# Shaping a minibinder against MsrA

A glycine lies exposed on a helix of the target, leaving a shallow dip among its neighbours' side chains. The target is peptide methionine sulfoxide reductase MsrA from Bacillaceae, an enzyme that repairs oxidized methionine.

Target sequence: MNYATFAAGCFWGVEALFQQLNGVISTSAGFTGGETINPSYEDVYTELTGHAEAVRVEFDPSLISYEELLEVFFDNHNPTSLNRQGEDIGTRYRSAVFFHTEEQESAALIAKGKLSSSGRFKKPIVTQVVPATTFYRAEEYHQSYLAKRGQSSCKIS

Starting binder, 85 residues: SAEEKRREALRRWEEVLEELRREAERARSLEEFLEISIKAYRAQRRLIEEYLPPGRRSQADRAVMARMQALQMEFIAELFARRRQ

This is the structural model for those sequences.
Amino acid sequence: MNYATFAAGCFWGVEALFQQLNGVISTSAGFTGGETINPSYEDVYTELTGHAEAVRVEFDPSLISYEELLEVFFDNHNPTSLNRQGEDIGTRYRSAVFFHTEEQESAALIAKGKLSSSGRFKKPIVTQVVPATTFYRAEEYHQSYLAKRGQSSCKIS
Amino acid sequence: SAEEKRREALRRWEEVLEELRREAERARSLEEFLEISIKAYRAQRRLIEEYLPPGRRSQADRAVMARMQALQMEFIAELFARRRQ
Repeated sequence: MNYATFAAGCFWGVEALFQQLNGVISTSAGFTGGETINPSYEDVYTELTGHAEAVRVEFDPSLISYEELLEVFFDNHNPTSLNRQGEDIGTRYRSAVFFHTEEQESAALIAKGKLSSSGRFKKPIVTQVVPATTFYRAEEYHQSYLAKRGQSSCKIS
Repeated sequence: SAEEKRREALRRWEEVLEELRREAERARSLEEFLEISIKAYRAQRRLIEEYLPPGRRSQADRAVMARMQALQMEFIAELFARRRQ
């Protein structure tokens, strides 16, 4: 199985983004990257757990590559926004790639470096590239939140 | 001590950045600049893991990590600004 895990602000919008892609088999909205075990949505909201809102993406590499997922990730949020995305303020909304393999680490660092070299952004890219740790799936209410409501409009920015 | 570890982390990080600046003076291709940027990232992560391990990080530990990240961001900006010139 091939997993990719990304944080780019509110996980409702991030999940909707990846669910649209050919080659994405499944998604899970949840929490990762922090220090507490089994956090609730309310626990993470306190900003005391260290967890980010994140989406774990299962994908078919014959249909979509990890590098293509990274391109979608970086193209659909502000990777220069430290610990916030738009109106969503806090470390739980940080930009991060949680890599599952050394190859994913290298790919993420290359993508970040290329973006830095491109001149597209005036500020430094602040996206964290860190190892994946335990992924805590959020309650079912949060899964496919926008899709269940016929929405795709929570654009990450 | 915790203070000694924090001081050593910063000292080692500054040494790494100085060395990478010398490599950057010789770099010409995008690939070479990317390799230098990746070296900086990996070195910082290793130093943080070694001297400021996760778990019971104090406010002082987090301040040092923030300073290390700020120095990295300045280095990366300079690195790629140099290439565009």

All structures here are predicted, and each binding verdict rests on a computed assessment of the interface, not on measurement. Each step makes one or two swaps in the binder and is compared with the baseline, the best design so far.

## The target helix and its neighbouring strand

What does Phe80→Ile do in binder helix 3, where the ring rests on target Gly113, Ser116 and Ser117?

Prediction: The modelled interface deteriorates, and the binder cannot be placed reliably. A branched side chain probably covers the dip at the glycine less well than a flat ring.

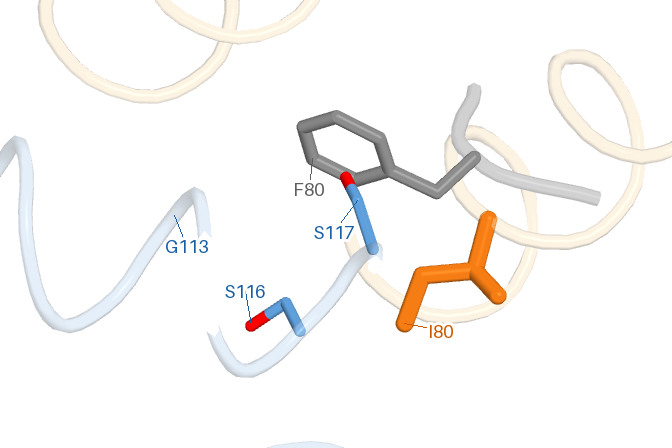
Phe80→Ile, with the old side chain in gray, the new in orange, and target Gly113, Ser116 and Ser117 in blue. Dashes in these pictures mark polar contacts in a single prediction; the discussion ignores those that don't recur across predictions.

Leu34, in binder helix 2, touches target Gly113 and Lys114. What follows from Leu34→Arg?

Prediction: Predicted binding is reduced, with no dependable arrangement of the pair. Placing a positive charge beside the target's lysine may be the cause.

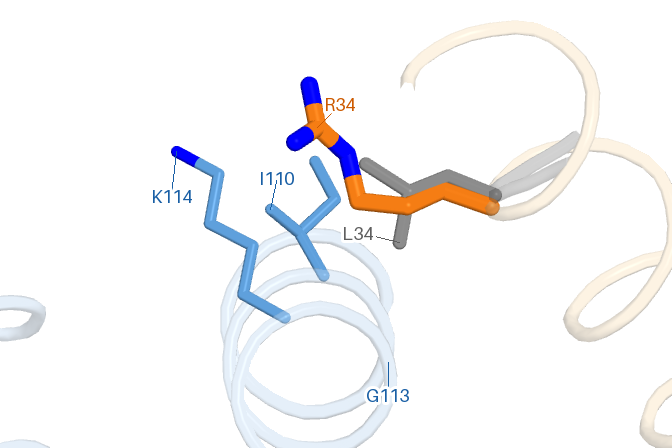
Leu34→Arg, laid onto the earlier design's pose, near target Ile110, Gly113 and Lys114.

How does Tyr41→Val fare in helix 2, where tyrosine contacts target Leu109 and Val129 and hydrogen-bonds to the latter's backbone?

Prediction: Predicted binding is essentially unchanged. Valine keeps only the Leu109 contact, suggesting that the tyrosine's ring and hydrogen bond bring little net benefit.

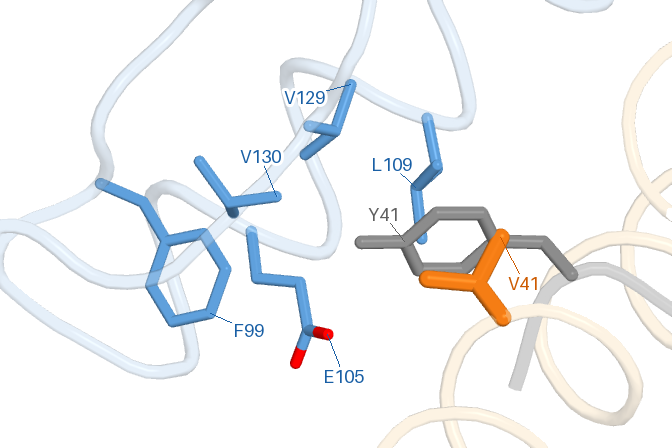
Tyr41→Val near target Glu105, Leu109 and Val129.

What if Phe80→Pro replaces the ring over target Gly113, Ser116 and Ser117?

Prediction: The variant is predicted to bind more weakly, and its placement is uncertain. Proline removes the aromatic face and may also distort helix 3.

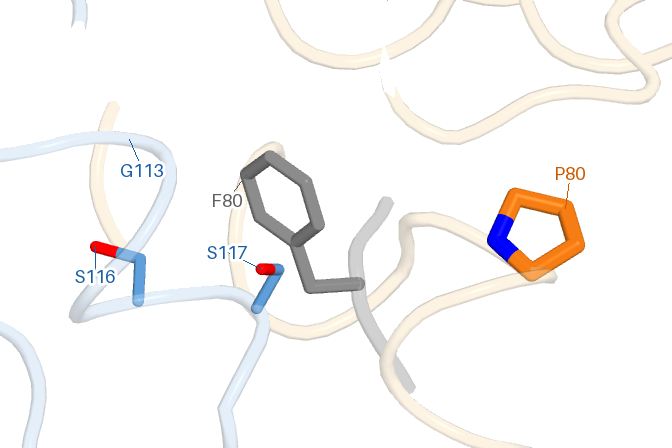
Phe80→Pro, laid onto the earlier design's pose, beside target Gly113, Ser116 and Ser117.

What comes of Tyr41→Ser + Phe80→Asn, replacing one ring on target Leu109 and Val129 and another over target Gly113?

Prediction: The modelled interface deteriorates. No trustworthy pose emerges; lost packing is a plausible cause, but this step cannot divide the blame between the swaps.

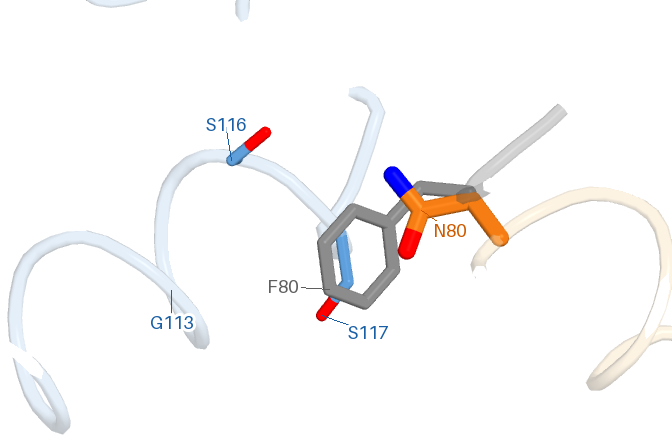
Phe80→Asn beside target Gly113, Ser116 and Ser117.

How does Tyr41→Asn affect the position that meets target Leu109 and Val129?

Prediction: Predicted binding is greatly improved, and this becomes the baseline. Asn41 keeps the Leu109 contact and the bond to the Val129 backbone, and adds a hydrogen bond to target Glu105. Elsewhere, binder Leu34 shifts from target Lys114 to Ile110, and binder Ala77 takes over from Met73 against target Pro124. Valine caused similar shifts without a gain, so the likelier explanation is that the short amide links the target's helix and strand.

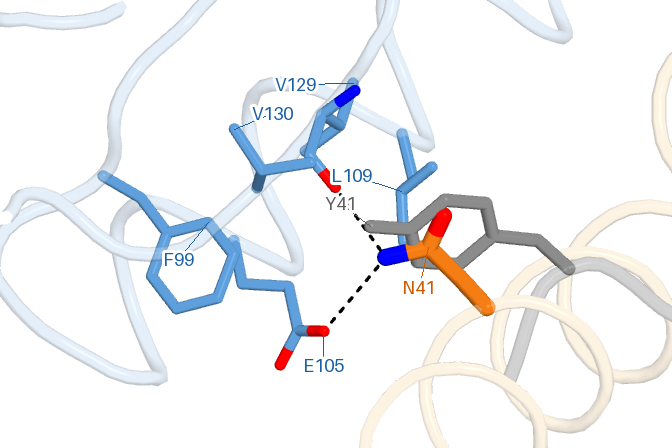
Tyr41→Asn near target Glu105, Leu109 and Val129.

## The binder's loop and helix 3

What does Arg56→Gln change at a loop position with no steady hold on the target?

Prediction: Predicted binding is about the same, so the baseline stands. Glutamine also finds no lasting partner, although binder Arg84 now touches target Ser117.

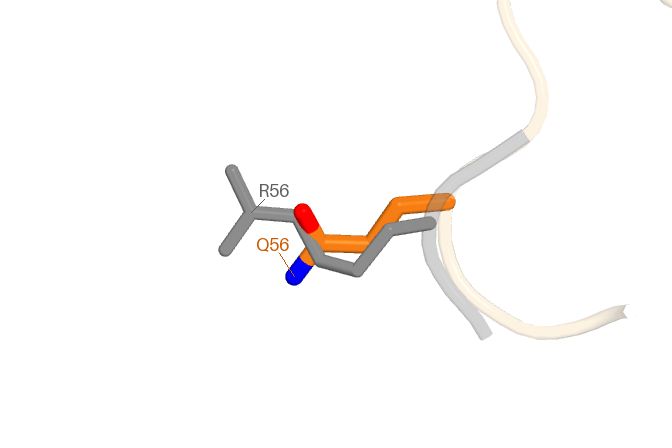
Arg56→Gln, with no target residue close enough to draw.

Ile76, in binder helix 3, has no regular partner on the target. What follows from Ile76→Glu?

Prediction: The design is predicted to bind much more tightly, and Glu76 joins Asn41 in the baseline. It forms a salt bridge with target Lys112, while binder Leu34 regains target Lys114. The charge pair probably helps secure helix 3 against the target helix.

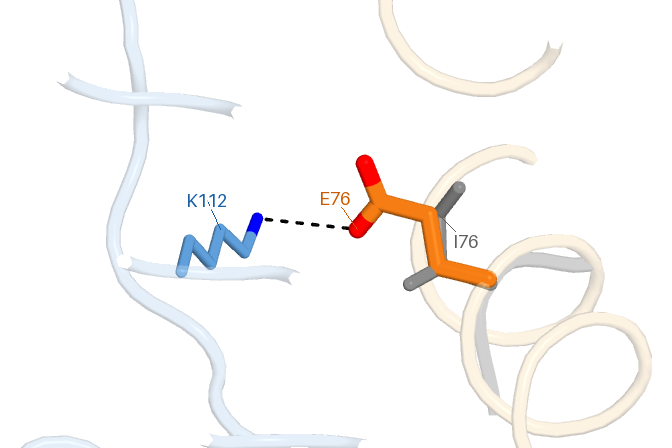
Ile76→Glu beside target Lys112.

How does Arg56→Gln fare on this baseline, where the arginine still lacks a lasting contact?

Prediction: The modelled interface holds level, and the swap is not kept. Neither side chain engages the target consistently, which likely explains the indifference.

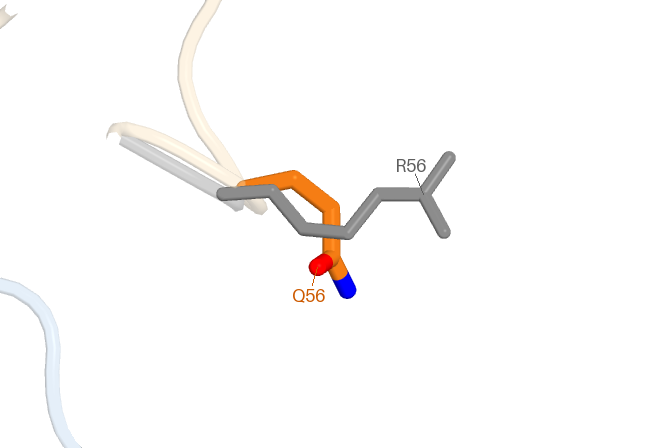
Arg56→Gln, with no target residue within drawing range.

What about Arg84→Met, at the end of helix 3, where arginine lies against target Gly119?

Prediction: Predicted binding is effectively unchanged. Methionine only grazes target Ser117, suggesting a peripheral position.

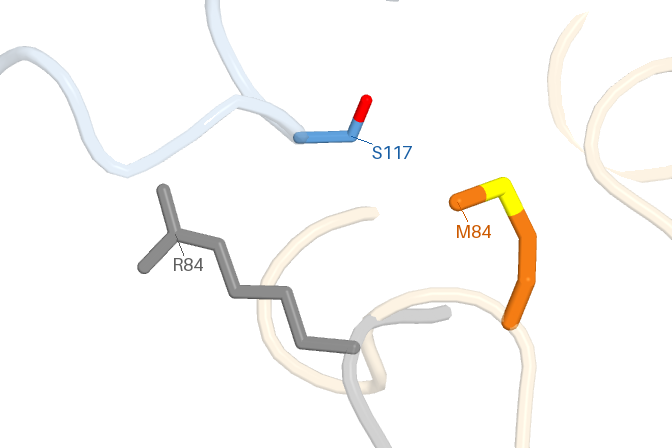
Arg84→Met near target Ser117, with the old binder laid onto the new pose.

## The two flanks of the site

Arg45, in binder helix 2, contacts target Phe99 and Pro131 and forms a salt bridge with Glu105. What does Arg45→His do?

Prediction: Modelled binding stays about level, and arginine remains. Histidine keeps Phe99 and Pro131, adds target Val130 and hydrogen-bonds to the Val129 backbone. These gains may offset losing the salt bridge and binder Phe80's contact with target Ser117.

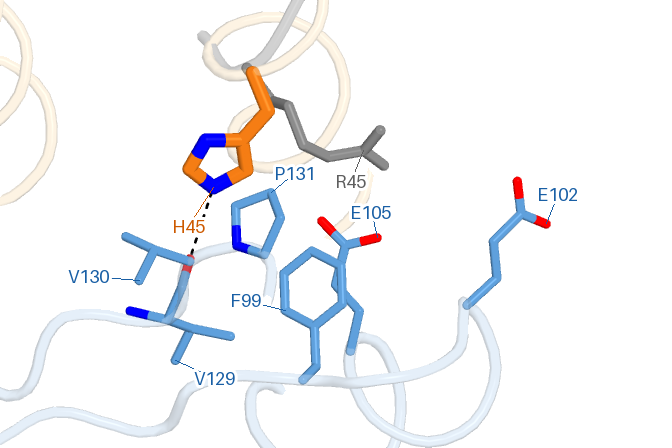
Arg45→His among target Phe99, Glu105, Val129, Val130 and Pro131.

What happens when Arg84→Thr replaces the side chain next to target Gly119?

Prediction: There is no clear change in predicted binding. Threonine brushes target Ser116, Ser117 and Gly119, and binder Met73 loses target Leu82. Again, position 84 seems to contribute little.

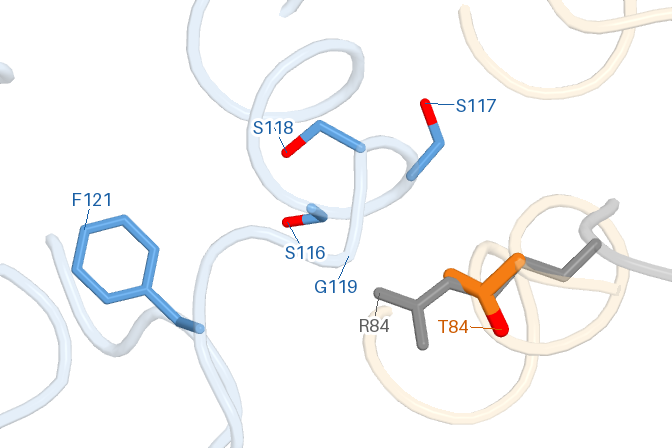
Arg84→Thr near target Ser116, Ser117 and Gly119.

How does Phe80→Ser fare where the ring covers target Gly113, Ser116 and Ser117?

Prediction: The modelled interface deteriorates sharply. Serine scarcely reaches Ser116. Binder Arg83 gains a hydrogen bond to the Gly113 backbone, but binder Glu76 loses its salt bridge, and Leu34 and Met73 lose packing. The ring may therefore hold its neighbours in place too.

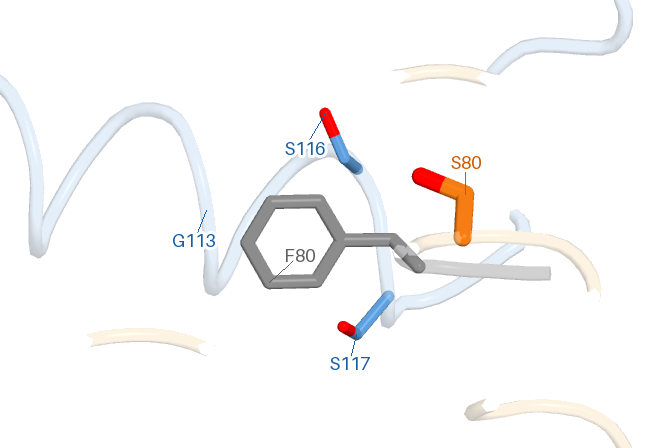
Phe80→Ser beside target Gly113, Ser116 and Ser117.

And Phe80→Asn alone, over the same glycine and serines?

Prediction: Predicted binding is greatly reduced. Asparagine touches only target Ser116, while binder Leu34 and Ala77 lose target Lys114 and Pro124, respectively. A small polar group apparently cannot stand in for the ring.

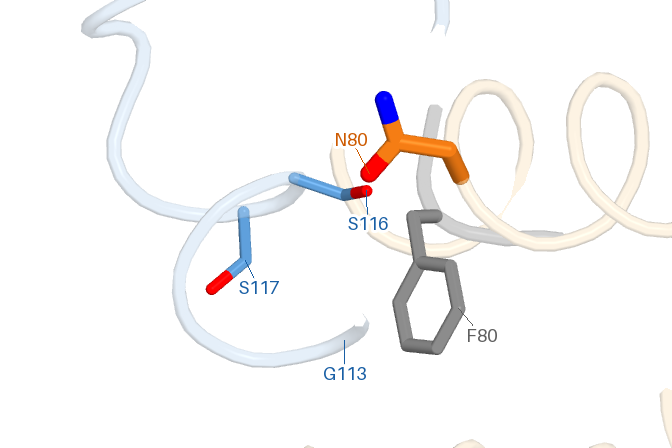
Phe80→Asn near target Gly113, Ser116 and Ser117.

## The glutamates and the strand edge

In the binder's loop, Gly55 skims target Glu35, while Arg57 leans on it and forms a salt bridge. What does Gly55→Arg + Arg57→Tyr do?

Prediction: This variant is predicted to bind more weakly. Tyr57 touches Glu35 without pairing charges, Arg55 finds no steady partner, and binder Arg45 loses target Phe99. The missing salt bridge or the loss of glycine's flexibility could be responsible; neither swap is tested alone.

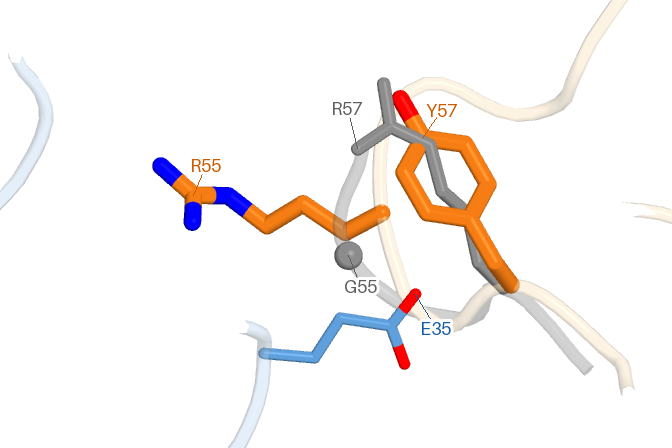
Gly55→Arg + Arg57→Tyr near target Glu35.

What follows from Arg45→Tyr, where arginine meets target Phe99 and Pro131 and pairs with Glu105?

Prediction: Predicted binding is reduced. Tyrosine touches the same residues, with a hydrogen bond to Glu105 replacing the salt bridge. Histidine gave up that bridge without penalty, so perhaps tyrosine suffers from lacking its compensating bond to the strand.

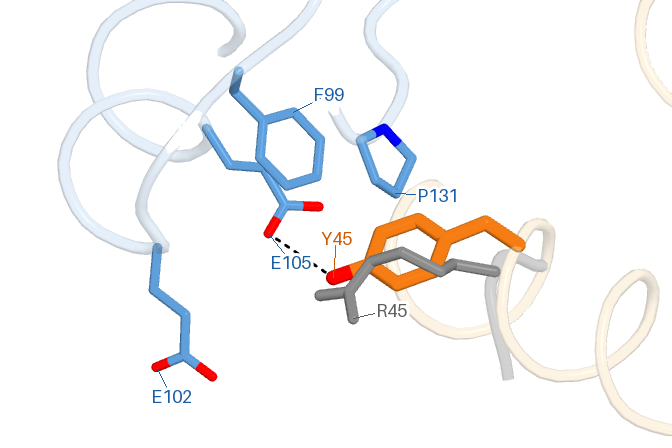
Arg45→Tyr among target Phe99, Glu105 and Pro131.

Binder Arg42, in helix 2, pairs with target Glu105 and hydrogen-bonds to Ser106; binder Met73, in helix 3, contacts target Leu82 and Val126. How does Arg42→Lys + Met73→Thr fare?

Prediction: The modelled interface improves, and both swaps enter the baseline. Lys42 forms a salt bridge with target Glu102 while still touching Glu105. Thr73 lightly brushes target Pro124, Ile125 and Val126. Spreading the binder's positive charges across both glutamates may help, but neither swap can be credited separately.

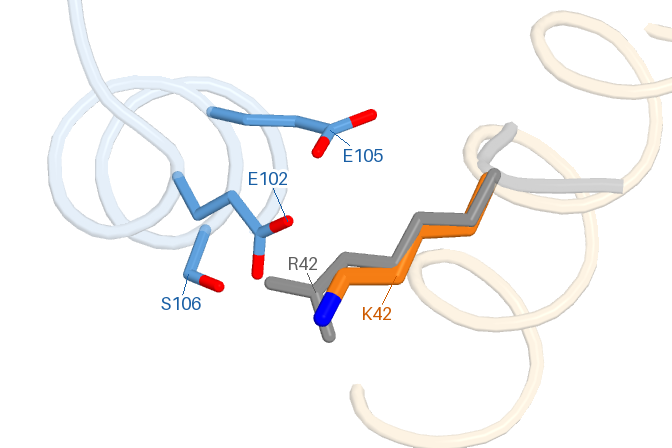
Arg42→Lys near target Glu102, Glu105 and Ser106.

What does Gln69→Thr do in helix 3, where glutamine rests against target Gln128?

Prediction: Predicted binding is practically unchanged, and glutamine stays. Threonine makes the same contact, so the extra length seems unnecessary.

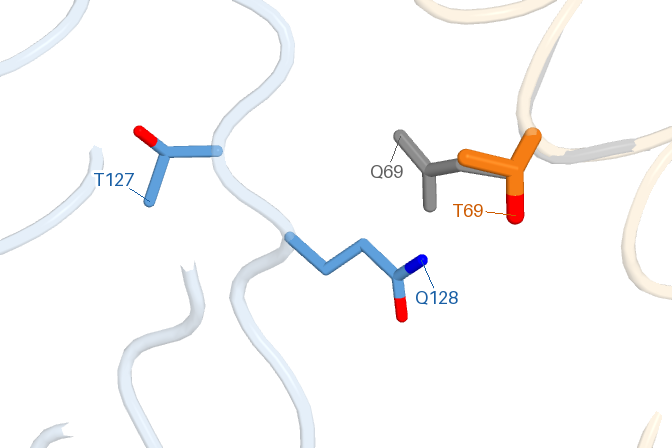
Gln69→Thr beside target Thr127 and Gln128.

## The whole interface

The best design in the series carries Tyr41→Asn + Arg42→Lys + Met73→Thr + Ile76→Glu and is predicted to bind far more tightly than the start, through a confidently modelled interface.

Final binder: SAEEKRREALRRWEEVLEELRREAERARSLEEFLEISIKANKAQRRLIEEYLPPGRRSQADRAVMARMQALQTEFEAELFARRRQ

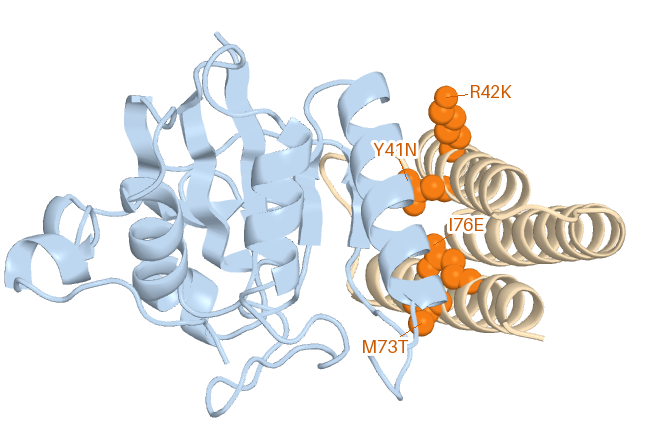
The final complex, with the target in pale blue, the binder in pale orange and side chains that differ from the start as orange spheres.

The predictions favor a flat aromatic ring at binder position 80, covering target Gly113, Ser116 and Ser117. Nonpolar binder residues line the same target helix, with Leu34 around Ile110, Gly113 and Lys114, and Ile38, never varied, against Ser106 and Leu109.

Around that packing, they favor well-placed polar groups. The clearest gains come from a short amide at binder position 41, linking target Glu105 to the Val129 backbone, and an acid at binder position 76, facing target Lys112. Binder Lys42, Arg45 and Arg57 meet target Glu102, Glu105 and Glu35, respectively, although Lys42 is supported only together with Thr73, and histidine serves about as well at 45. Binder positions 56, 69 and 84 tolerate the swaps tried.

In the binder, the predictions argue against isoleucine, proline, serine or asparagine at 80, arginine at 34, tyrosine at 45, and the combined loop swap Gly55→Arg + Arg57→Tyr.